Q: The target is an SMP-30/gluconolaconase/LRE-like protein from Pseudomonadota: MNRLGRDEPLPPQMQGRWIGADDPLSELVVNGGTITCFGSVVNYDHKVIIEKDGALTVGLGVDDDSRIDDFQRENITGLVITPDGRFVVYNVRFGLEFVRPTP

The starting antibody Fv is: VH: EVQLVQSGAEVKKPGASVKVSCKASGYTKDSTIMHWVRQAPGQGLEWIGGILPLIDIAFYRRKFQGRVTMTADTSTSTVYMELSSLRSEDTAVYYCARGSSSSEAYYYWGQGTLVTVSS VL: DVQVTQSPSSLSASVGDRVTITCRSSESLPESYGKIYFSWYLHKPGKAPQLLIYEASKRASGVPDRFSGSGSGTDFTLTISSLQPEDFATYYCQQLSYPPLTFGQGTKVEIK

Computed backbone of the complex, before any changes:
């Protein structure tokens, strides 16, 4: 799979503003390659975009192995749109579902 | 209420593999990580890893890397943990556990599965 | 890996006693998303562990008022204000900030 740099955009389906399905105060913003989760920019170096079995997944990584622990502590490590259209972000600790804000 | 029901006890010889299942019932949120924790006799709790069943993505503690595989079958709300190349020190009760809608702490636990590795 | 050191390893106590158990993590566990990812569990032989405290200080649903948790950074405490017969068990803390998601080694609370 192709490694894409931070400046490459995430898939169009993930772009824009999202709120937590269980907590409308939780906010996720995707703007091109920039991901802001709960007001903090996700500090990643590269991503891999995978389409499999109707799911669209973005895996986030860092280039320097010495940064992996800090990355996992402070950040989500992946984003997925399921075949039925649900948007989930995750790391080893949790998965959080996001929805579009209501107008 | 969420219930986690695990497969029954297993007796294995060294070098074999074991596959433990954990079936969720009641209201479950498939975007939540299912974790696996074990307790060897006379020892404390040890985190093995976890799986996000929604996309079949697993995270393993380094000491188990290469011997453990976690998979999910979302159609049956079941996750599996397979541990290979078993040794006597792998004798333990294995638990699945997960958080609730309000917390990542392990609100829900399976009943445990005793795996005995003996020659 | 973050080590979590729990003390004491065991203690003997009578019904009605105040019991204090401490955990110290090898690294500070800062707030993330407004939460401190630290929890306490009760474990009895033949039963699954039971969540007592989450986010360092919040009681899980159905947990009696006699259980309280406190702490931040590296030092965390579980207090049982008046020990009851059903409280004789092994207690574990867990940090959930940094993988691997490590537990303390446990504190066995025994009847005196």
């Amino acid at each position: 799979m192709n490694r894409l740099g931070r400046d490459e955009p995430l898939p169009p389906q993930m772009q824009g503003r999202w709120i937590g399905a269980d907590d409308p105060l939780s906010e996720l913003v995707v703007n091109g390659g920039t991901i802001t989760c709960f007001g903090s920019v996700v500090n990643y170096d590269h991503k891999v975009i995978i389409e499999k079995d109707g799911a669209l997944t973005v895996g986030l990584g860092v280039d320097d192995d010495s940064r992996i622990d800090d990355f996992q502590r402070e950040n989500i490590t992946g984003l997925v749109i399921t075949p039925d259209g649900r948007f989930v972000v995750y790391n080893v600790r949790f998965g959080l579902e996001f929805v579009r804000p209501t107008p | 209420e969420v219930q986690l029901v695990q497969s029954g006890a297993e007796v294995k010889k060294p070098g074999a593999s074991v596959k433990v299942s954990c079936k969720a019932s009641g209201y479950t949120k498939d975007s939540t990580i299912m974790h696996w924790v074990r307790q060897a006799p006379g020892q404390g709790l040890e985190w093995i890893g976890g799986i996000l069943p929604l996309i079949d993505i697993a995270f393993y503690r380094r000491k188990f890397q290469g011997r453990v595989t976690m998979t999910a079958d979302t159609s049956t709300s079941t996750v599996y943990m397979e541990l290979s190349s078993l040794r006597s020190e792998d004798t333990a009760v294995y638990y699945c556990a997960r958080g609730s809608s309000s917390s990542e702490a392990y609100y829900y636990w399976g009943q445990g599965t005793l795996v005995t590795v003996s020659s | 890996d973050v080590q979590v050191t729990q003390s004491p390893s065991s203690l003997s106590a009578s019904v009605g006693d105040r019991v204090t158990i401490t955990c110290r993590s090898s690294e500070s566990l800062p707030e993330s998303y407004g939460k401190i990812y630290f929890s306490w569990y009760l474990h009895k032989p033949g039963k699954a562990p039971q969540l007592l405290i989450y986010e360092a200080s919040k009681r899980a649903s159905g947990v009696p008022d006699r259980f309280s948790g406190s702490g931040s950074g590296t030092d965390f405490t579980l207090t049982i204000s008046s020990l009851q017969p059903e409280d004789f068990a092994t207690y574990y803390c867990q940090q959930l900030s940094y993988p691997p998601l490590t537990f303390g080694q446990g504190t066995k609370v025994e009847i005196k």

All structures and binding effects here are computed predictions, not measurements.

Do H:F59->A and L:Y37->Q enhance binding? H: and L: mark the binder's heavy and light chains, numbered sequentially; target residues have no prefix.

A: No, they reduce predicted binding. H:F59 lies against Y90, N91 and V92, and L:Y37 against R93. Losing both rings probably costs packing, but the variant cannot be placed reliably. The starting design remains the reference.

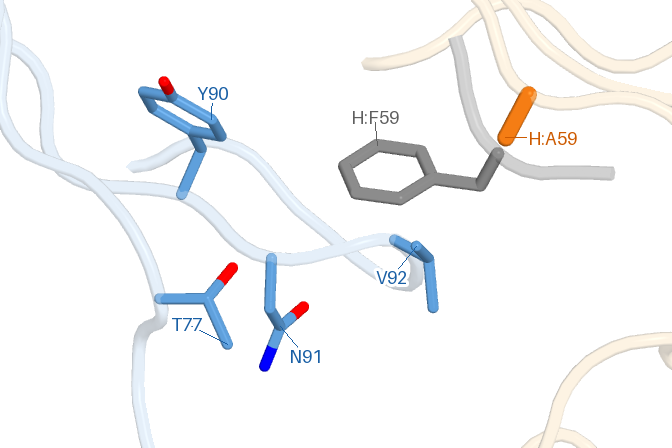
H:F59->A near Y90, N91 and V92, with the old side chain gray, the new one orange and target residues blue. Here and below, any dashes link polar atoms that lie close in one sampled model; the text counts only contacts that most of the models share.

Q: Do H:L54->F and H:I57->V make the association less stable?

A: No, modelled stability is about the same, so neither is kept. In CDR-H2, H:F54 retains T82 and V88 and adds V80, while H:V57 still meets Y90. This largely nonpolar patch seems to accept alternative hydrophobic side chains.

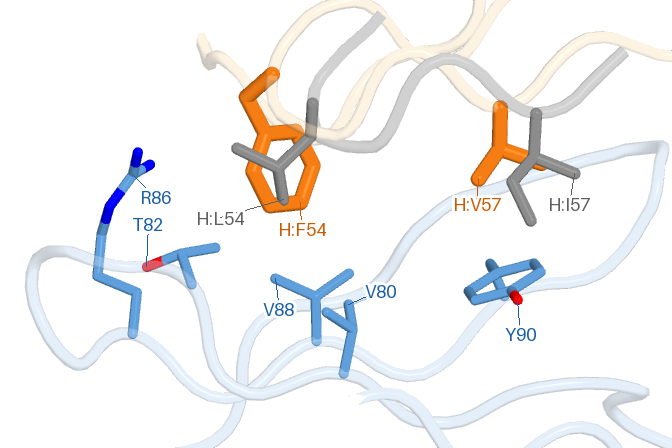
H:L54->F and H:I57->V near V80, T82, V88 and Y90.

Q: Judge H:D30->Y, H:I33->R and H:L54->M: does binding drop?

A: Yes, predicted binding drops, and the pose is uncertain. Tyrosine cannot reproduce H:D30's salt bridge with R86, and arginine puts charge where H:I33 meets nonpolar V92 and F94. Either could hurt, as could disturbing H:L54.

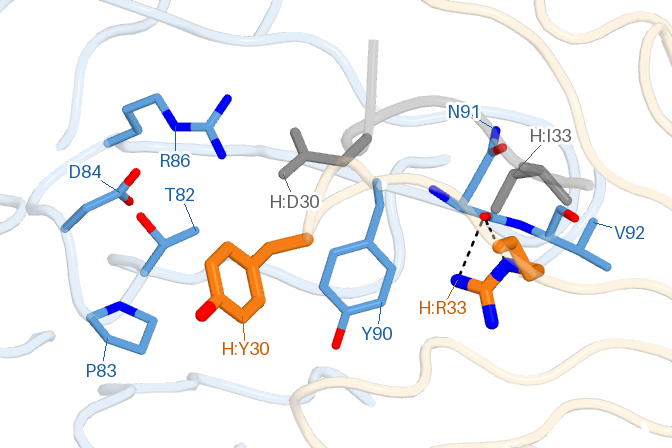
H:I33->R and H:D30->Y near R86, Y90 and V92.

Q: Does H:E104->G enhance binding?

A: Yes, it enhances predicted binding and becomes the reference. The CDR-H3 glutamate rests against R93 and F94, whereas glycine only grazes R93. Elsewhere, H:S31 gains a hydrogen bond to E97, H:L54 reaches R86 and L:Y33 reaches C37. Removing the side chain may let other loops settle closer.

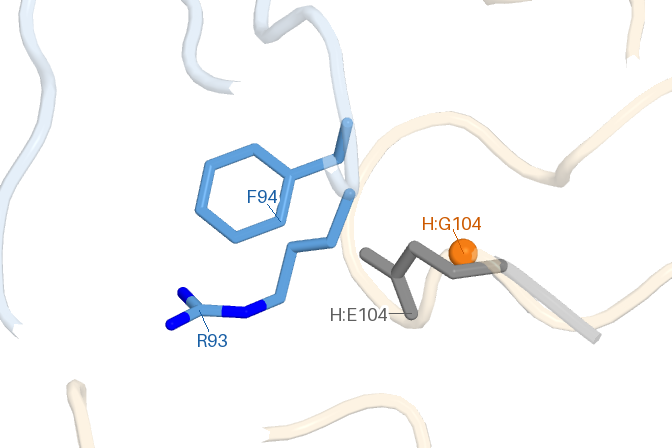
H:E104->G beside R93 and F94.

Q: Do H:T32->E and H:I57->L destabilize the association?

A: No, the modelled association becomes far more stable, and both changes join the reference. H:E32 in CDR-H1 skims G95, where threonine has no steady contact, and H:L57 keeps Y90. New packing pairs H:S31 with V88, L:P30 with R73 and L:Y98 with D69, while H:L54 loses R86 and H:F59 loses N91. The gain may reflect a wider readjustment, and neither change can be credited alone.

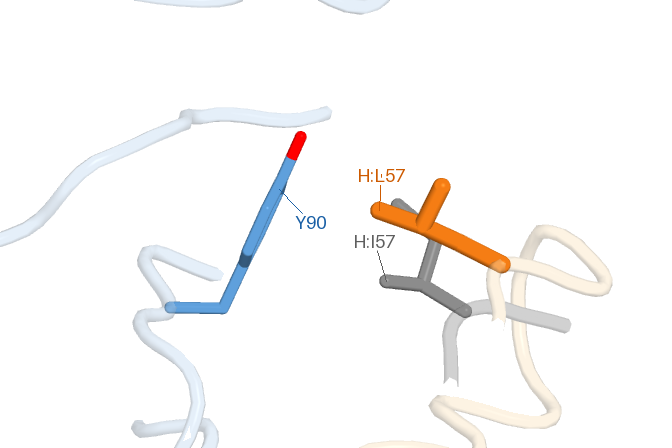
H:I57->L beside Y90.

Q: With H:K29->F, H:S31->G and L:Y37->I, does binding drop?

A: Yes, computed binding drops sharply. No dependable pose emerges, but the changes remove H:K29's charge opposite D22, H:S31's hydroxyl beside E97 and L:Y37's ring against R93 and F94. Any of these losses could matter.

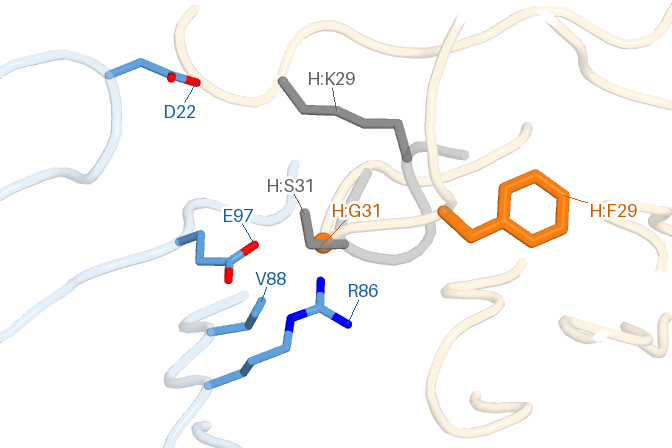
H:S31->G and H:K29->F, laid onto the reference pose, near D22, V88 and E97.

Q: Does H:L57->N enhance binding?

A: No, it reduces predicted binding. Leucine sits against Y90, which asparagine hardly reaches. The two are similar in size, so the ring probably prefers a hydrocarbon neighbor to a polar amide.

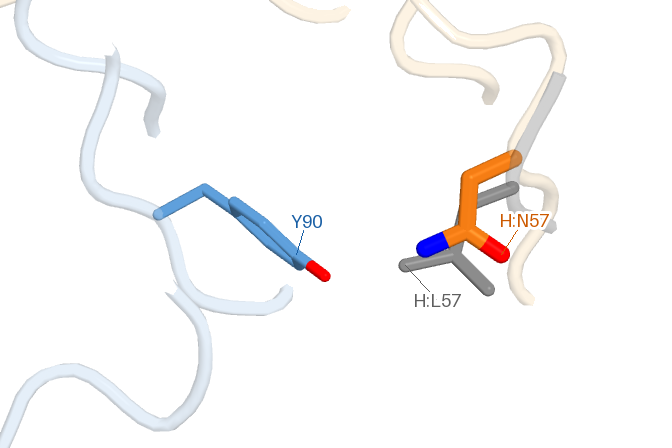
H:L57->N beside Y90.

Q: Does H:S102->L make the association less stable?

A: No, computed stability is about the same, and serine stays. This CDR-H3 position trades a faint touch on F94 for packing against L96. An added hydrophobic contact need not bring a benefit.

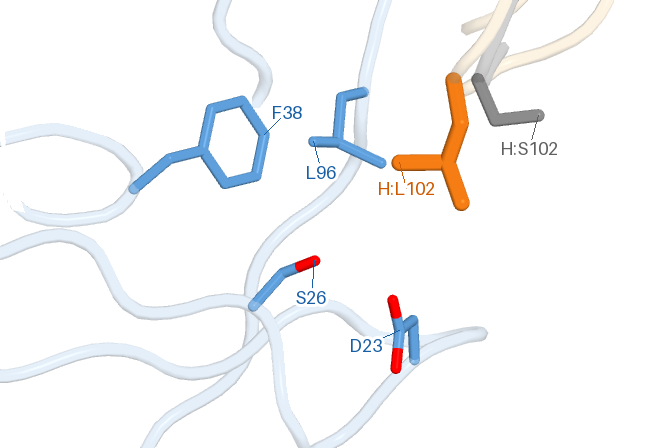
H:S102->L near F38 and L96.

Q: Judge H:S31->Y, H:S100->Y and L:S97->A: does binding drop?

A: No, it is predicted to hold steady, and the reference stands. H:Y31 spreads over V88, G95, L96 and E97, perhaps offsetting the lost hydrogen bond to E97. H:Y100 finds no lasting partner. L:A97 loses packing against R73 but keeps the hydrogen bond to R93, which uses the binder's backbone.

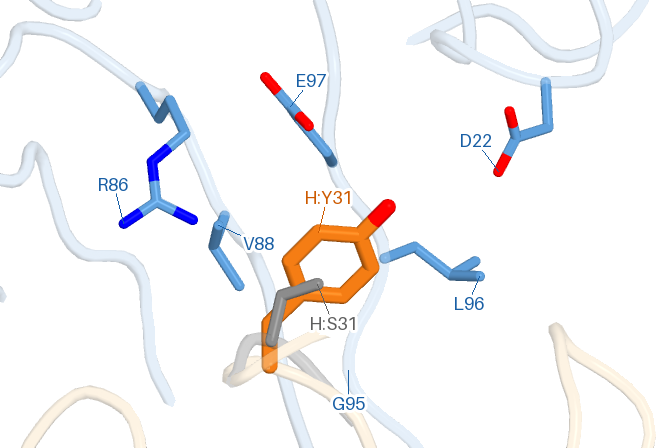
H:S31->Y near V88, G95, L96 and E97.

Q: Does H:F59->L enhance binding?

A: No, it greatly reduces predicted binding. This CDR-H2 phenylalanine spans Y90 and V92, while leucine reaches only V92. Hydrophobicity alone appears insufficient: the ring's reach and flat face probably matter.

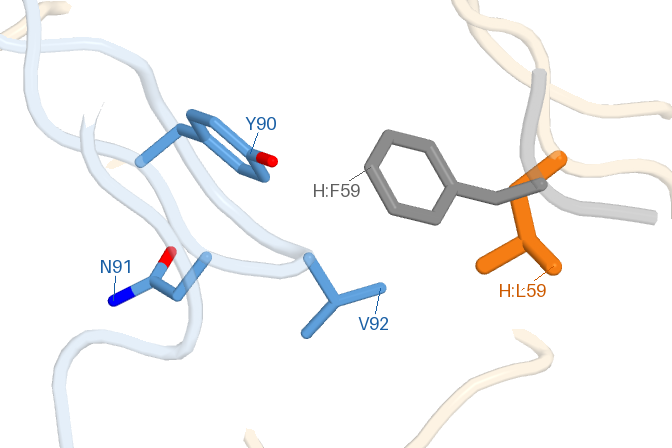
H:F59->L near Y90, N91 and V92.

Q: Do H:K29->R, H:L54->Q and L:Y98->H destabilize the association?

A: Yes, the modelled association becomes far less stable. H:R29 loses the D22 salt bridge despite staying positive, and polar H:Q54 keeps T82 but loses V88. L:H98 hydrogen-bonds to R73 but leaves D69. Hydrogen bonds from H:S31 to E97 and L:S32 to the E74 backbone also disappear, so the cause may be shared.

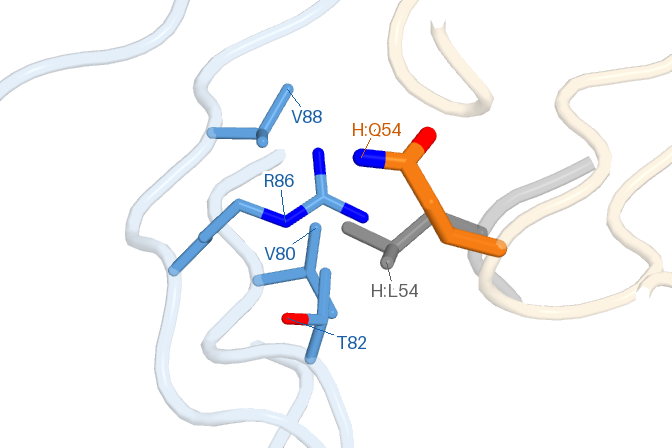
H:L54->Q near T82 and V88.

Q: With H:G104->E, L:E27->W and L:Y98->N, does binding drop?

A: No, predicted binding holds steady, and none is kept. H:E104 meets F94, while L:Y37 loses it. L:W27 replaces a salt bridge to R73 with packing, and L:N98 keeps R73 while hydrogen-bonding to the D69 backbone. Since glycine alone outperforms H:E104, the light-chain changes may be compensating.

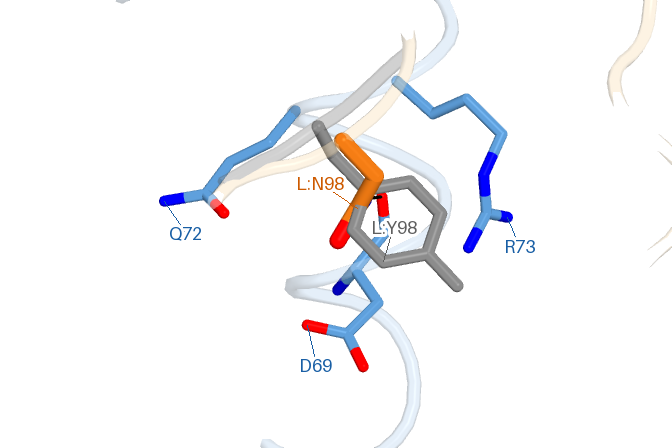
L:Y98->N near D69, Q72 and R73.

Q: Do H:D30->T, H:G104->P and L:P99->Y enhance binding?

A: No, they greatly reduce computed binding. H:T30 offers R86 a hydrogen bond in place of a salt bridge. In CDR-L3, L:P99 fits against Q72 and V92, whereas the bulkier tyrosine only brushes R73 and V92. H:P104 gains packing against F94, apparently too little to compensate.

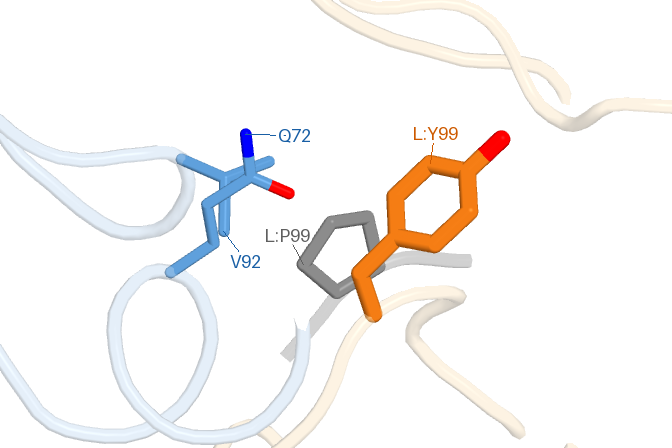
L:P99->Y near Q72 and V92.

Q: Do H:D30->P, H:S102->D and L:Y33->D make the association less stable?

A: Yes, it is predicted to become much less stable. L:Y33 in CDR-L1 nestles among C37, F38, E74 and N75 and hydrogen-bonds to the I76 backbone; aspartate holds none of these. H:P30 gives up the R86 salt bridge, while H:D102, like serine, only skims F94. The lost ring and salt bridge are the likeliest causes.

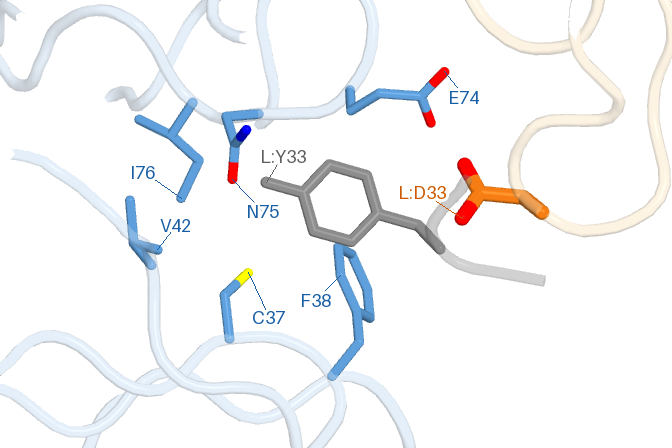
L:Y33->D near C37, F38, E74, N75 and I76.

Q: Judge H:S100->Y, H:S101->G and L:L96->I: does binding drop?

A: No, predicted binding climbs, and all three enter the reference. The contacts do not explain why. Both serines touch the target only lightly, as does H:G101, and H:Y100 has no steady partner. L:I96 even loses a backbone hydrogen bond to R93. H:S102 gains packing against L96, but that also appears in the earlier, neutral trial containing H:S100->Y.

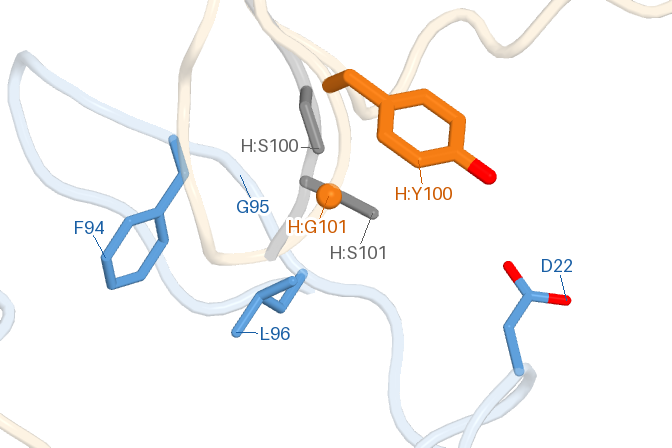
H:S101->G and H:S100->Y near D22, F94, G95 and L96.

Q: Do H:L57->K, L:S32->Y and L:Y33->F enhance binding?

A: No, they reduce modelled binding. H:K57 still meets Y90 but brings charge beside it. L:Y32 lies against R73 and E74 without serine's hydrogen bond to the E74 backbone. L:F33, lacking a hydroxyl, loses the bond to I76, along with the C37 contact. Packing may be a poor substitute for those bonds.

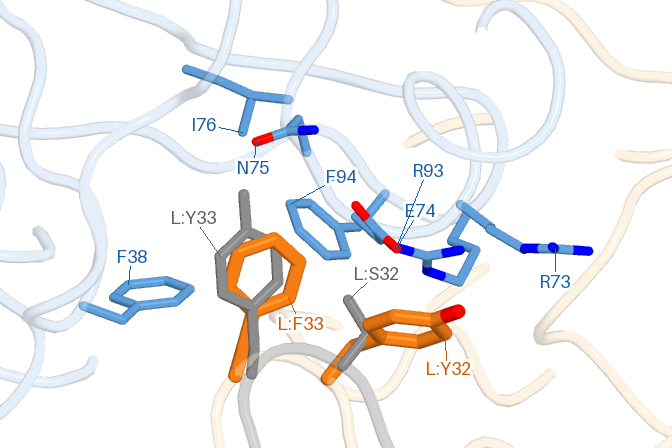
L:Y33->F and L:S32->Y near F38, R73, E74 and I76.

Q: Do H:G104->E and L:P30->G destabilize the association?

A: Yes, computed stability falls. Glutamate again presses against R93 and F94, and L:Y37 again loses F94, which suggests crowding. L:G30 also gives up most of proline's contact with R73 and may loosen CDR-L1.

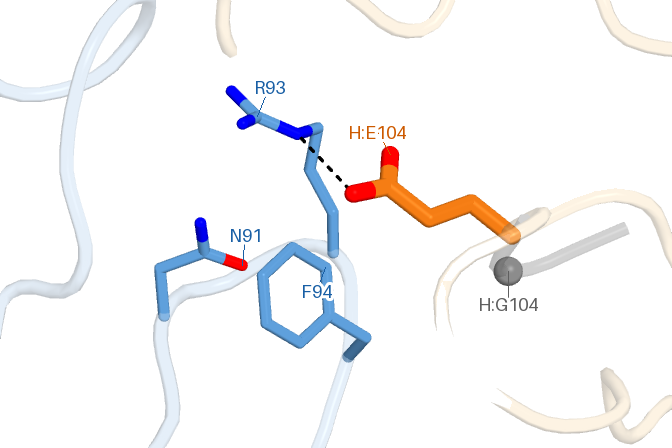
H:G104->E near N91, R93 and F94.

Q: With H:I33->W and L:S32->P, does binding drop?

A: Yes, predicted binding drops steeply. H:W33 keeps F94 and adds V92, R93 and a hydrogen bond to the N91 backbone. However, H:W47 loses V92 and H:F59 loses Y90, as though the large ring displaces its neighbors. L:P32 also loses the hydrogen bond to E74, so either change could be responsible.

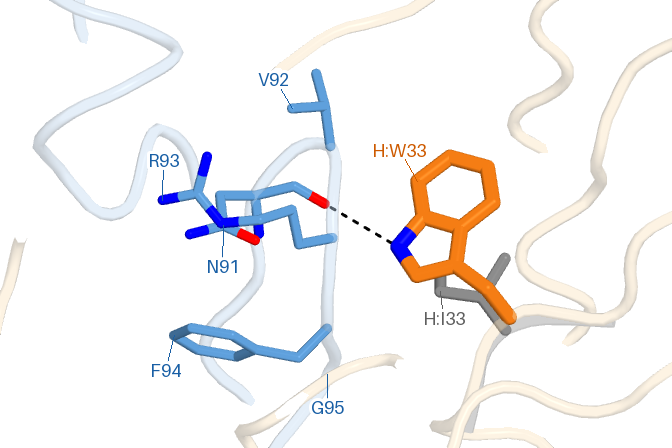
H:I33->W near N91, V92, R93 and F94.

Q: Which design ranks best overall?

A: The one carrying H:T32->E, H:I57->L, H:S100->Y, H:S101->G, H:E104->G and L:L96->I. Its predicted binding is far better than the start's, and its interface is modelled with confidence: VH: EVQLVQSGAEVKKPGASVKVSCKASGYTKDSEIMHWVRQAPGQGLEWIGGILPLIDLAFYRRKFQGRVTMTADTSTSTVYMELSSLRSEDTAVYYCARGYGSSGAYYYWGQGTLVTVSS VL: DVQVTQSPSSLSASVGDRVTITCRSSESLPESYGKIYFSWYLHKPGKAPQLLIYEASKRASGVPDRFSGSGSGTDFTLTISSLQPEDFATYYCQQISYPPLTFGQGTKVEIK

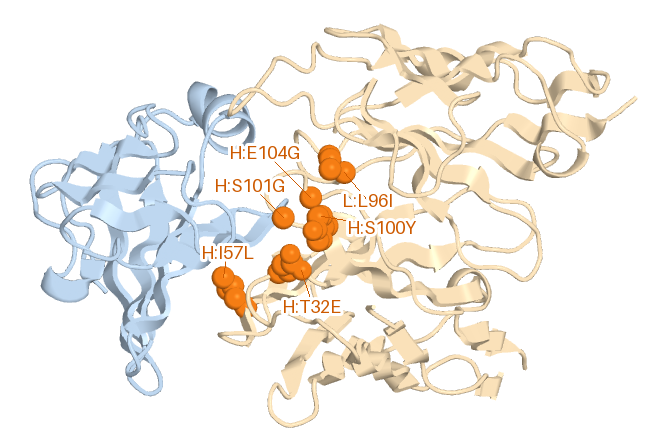
The final complex, with the target pale blue, the binder pale orange and side chains that differ from the start as orange spheres.

Q: What does this target want from a binder?

A: The predictions favor hydrophobic cover over V80, V88, Y90, V92 and F94, supplied by CDR-H2, H:I33, H:W47 and L:P99. Single changes give the clearest preferences: an aromatic ring at H:F59, a nonpolar side chain at H:L57, and glycine over glutamate at H:G104.

Combined changes suggest, less firmly, keeping the salt bridges from H:K29 to D22 and H:D30 to R86, the hydroxyls of L:S32 and L:Y33 for the backbone of E74 and I76, and the ring of L:Y37 against R93 and F94.

The predictions disfavor shrinking those rings, putting polar groups on the hydrophobic patch and, tentatively, adding bulk at H:I33 or L:P99. Extra contacts alone are a poor guide, especially when neighboring residues lose theirs.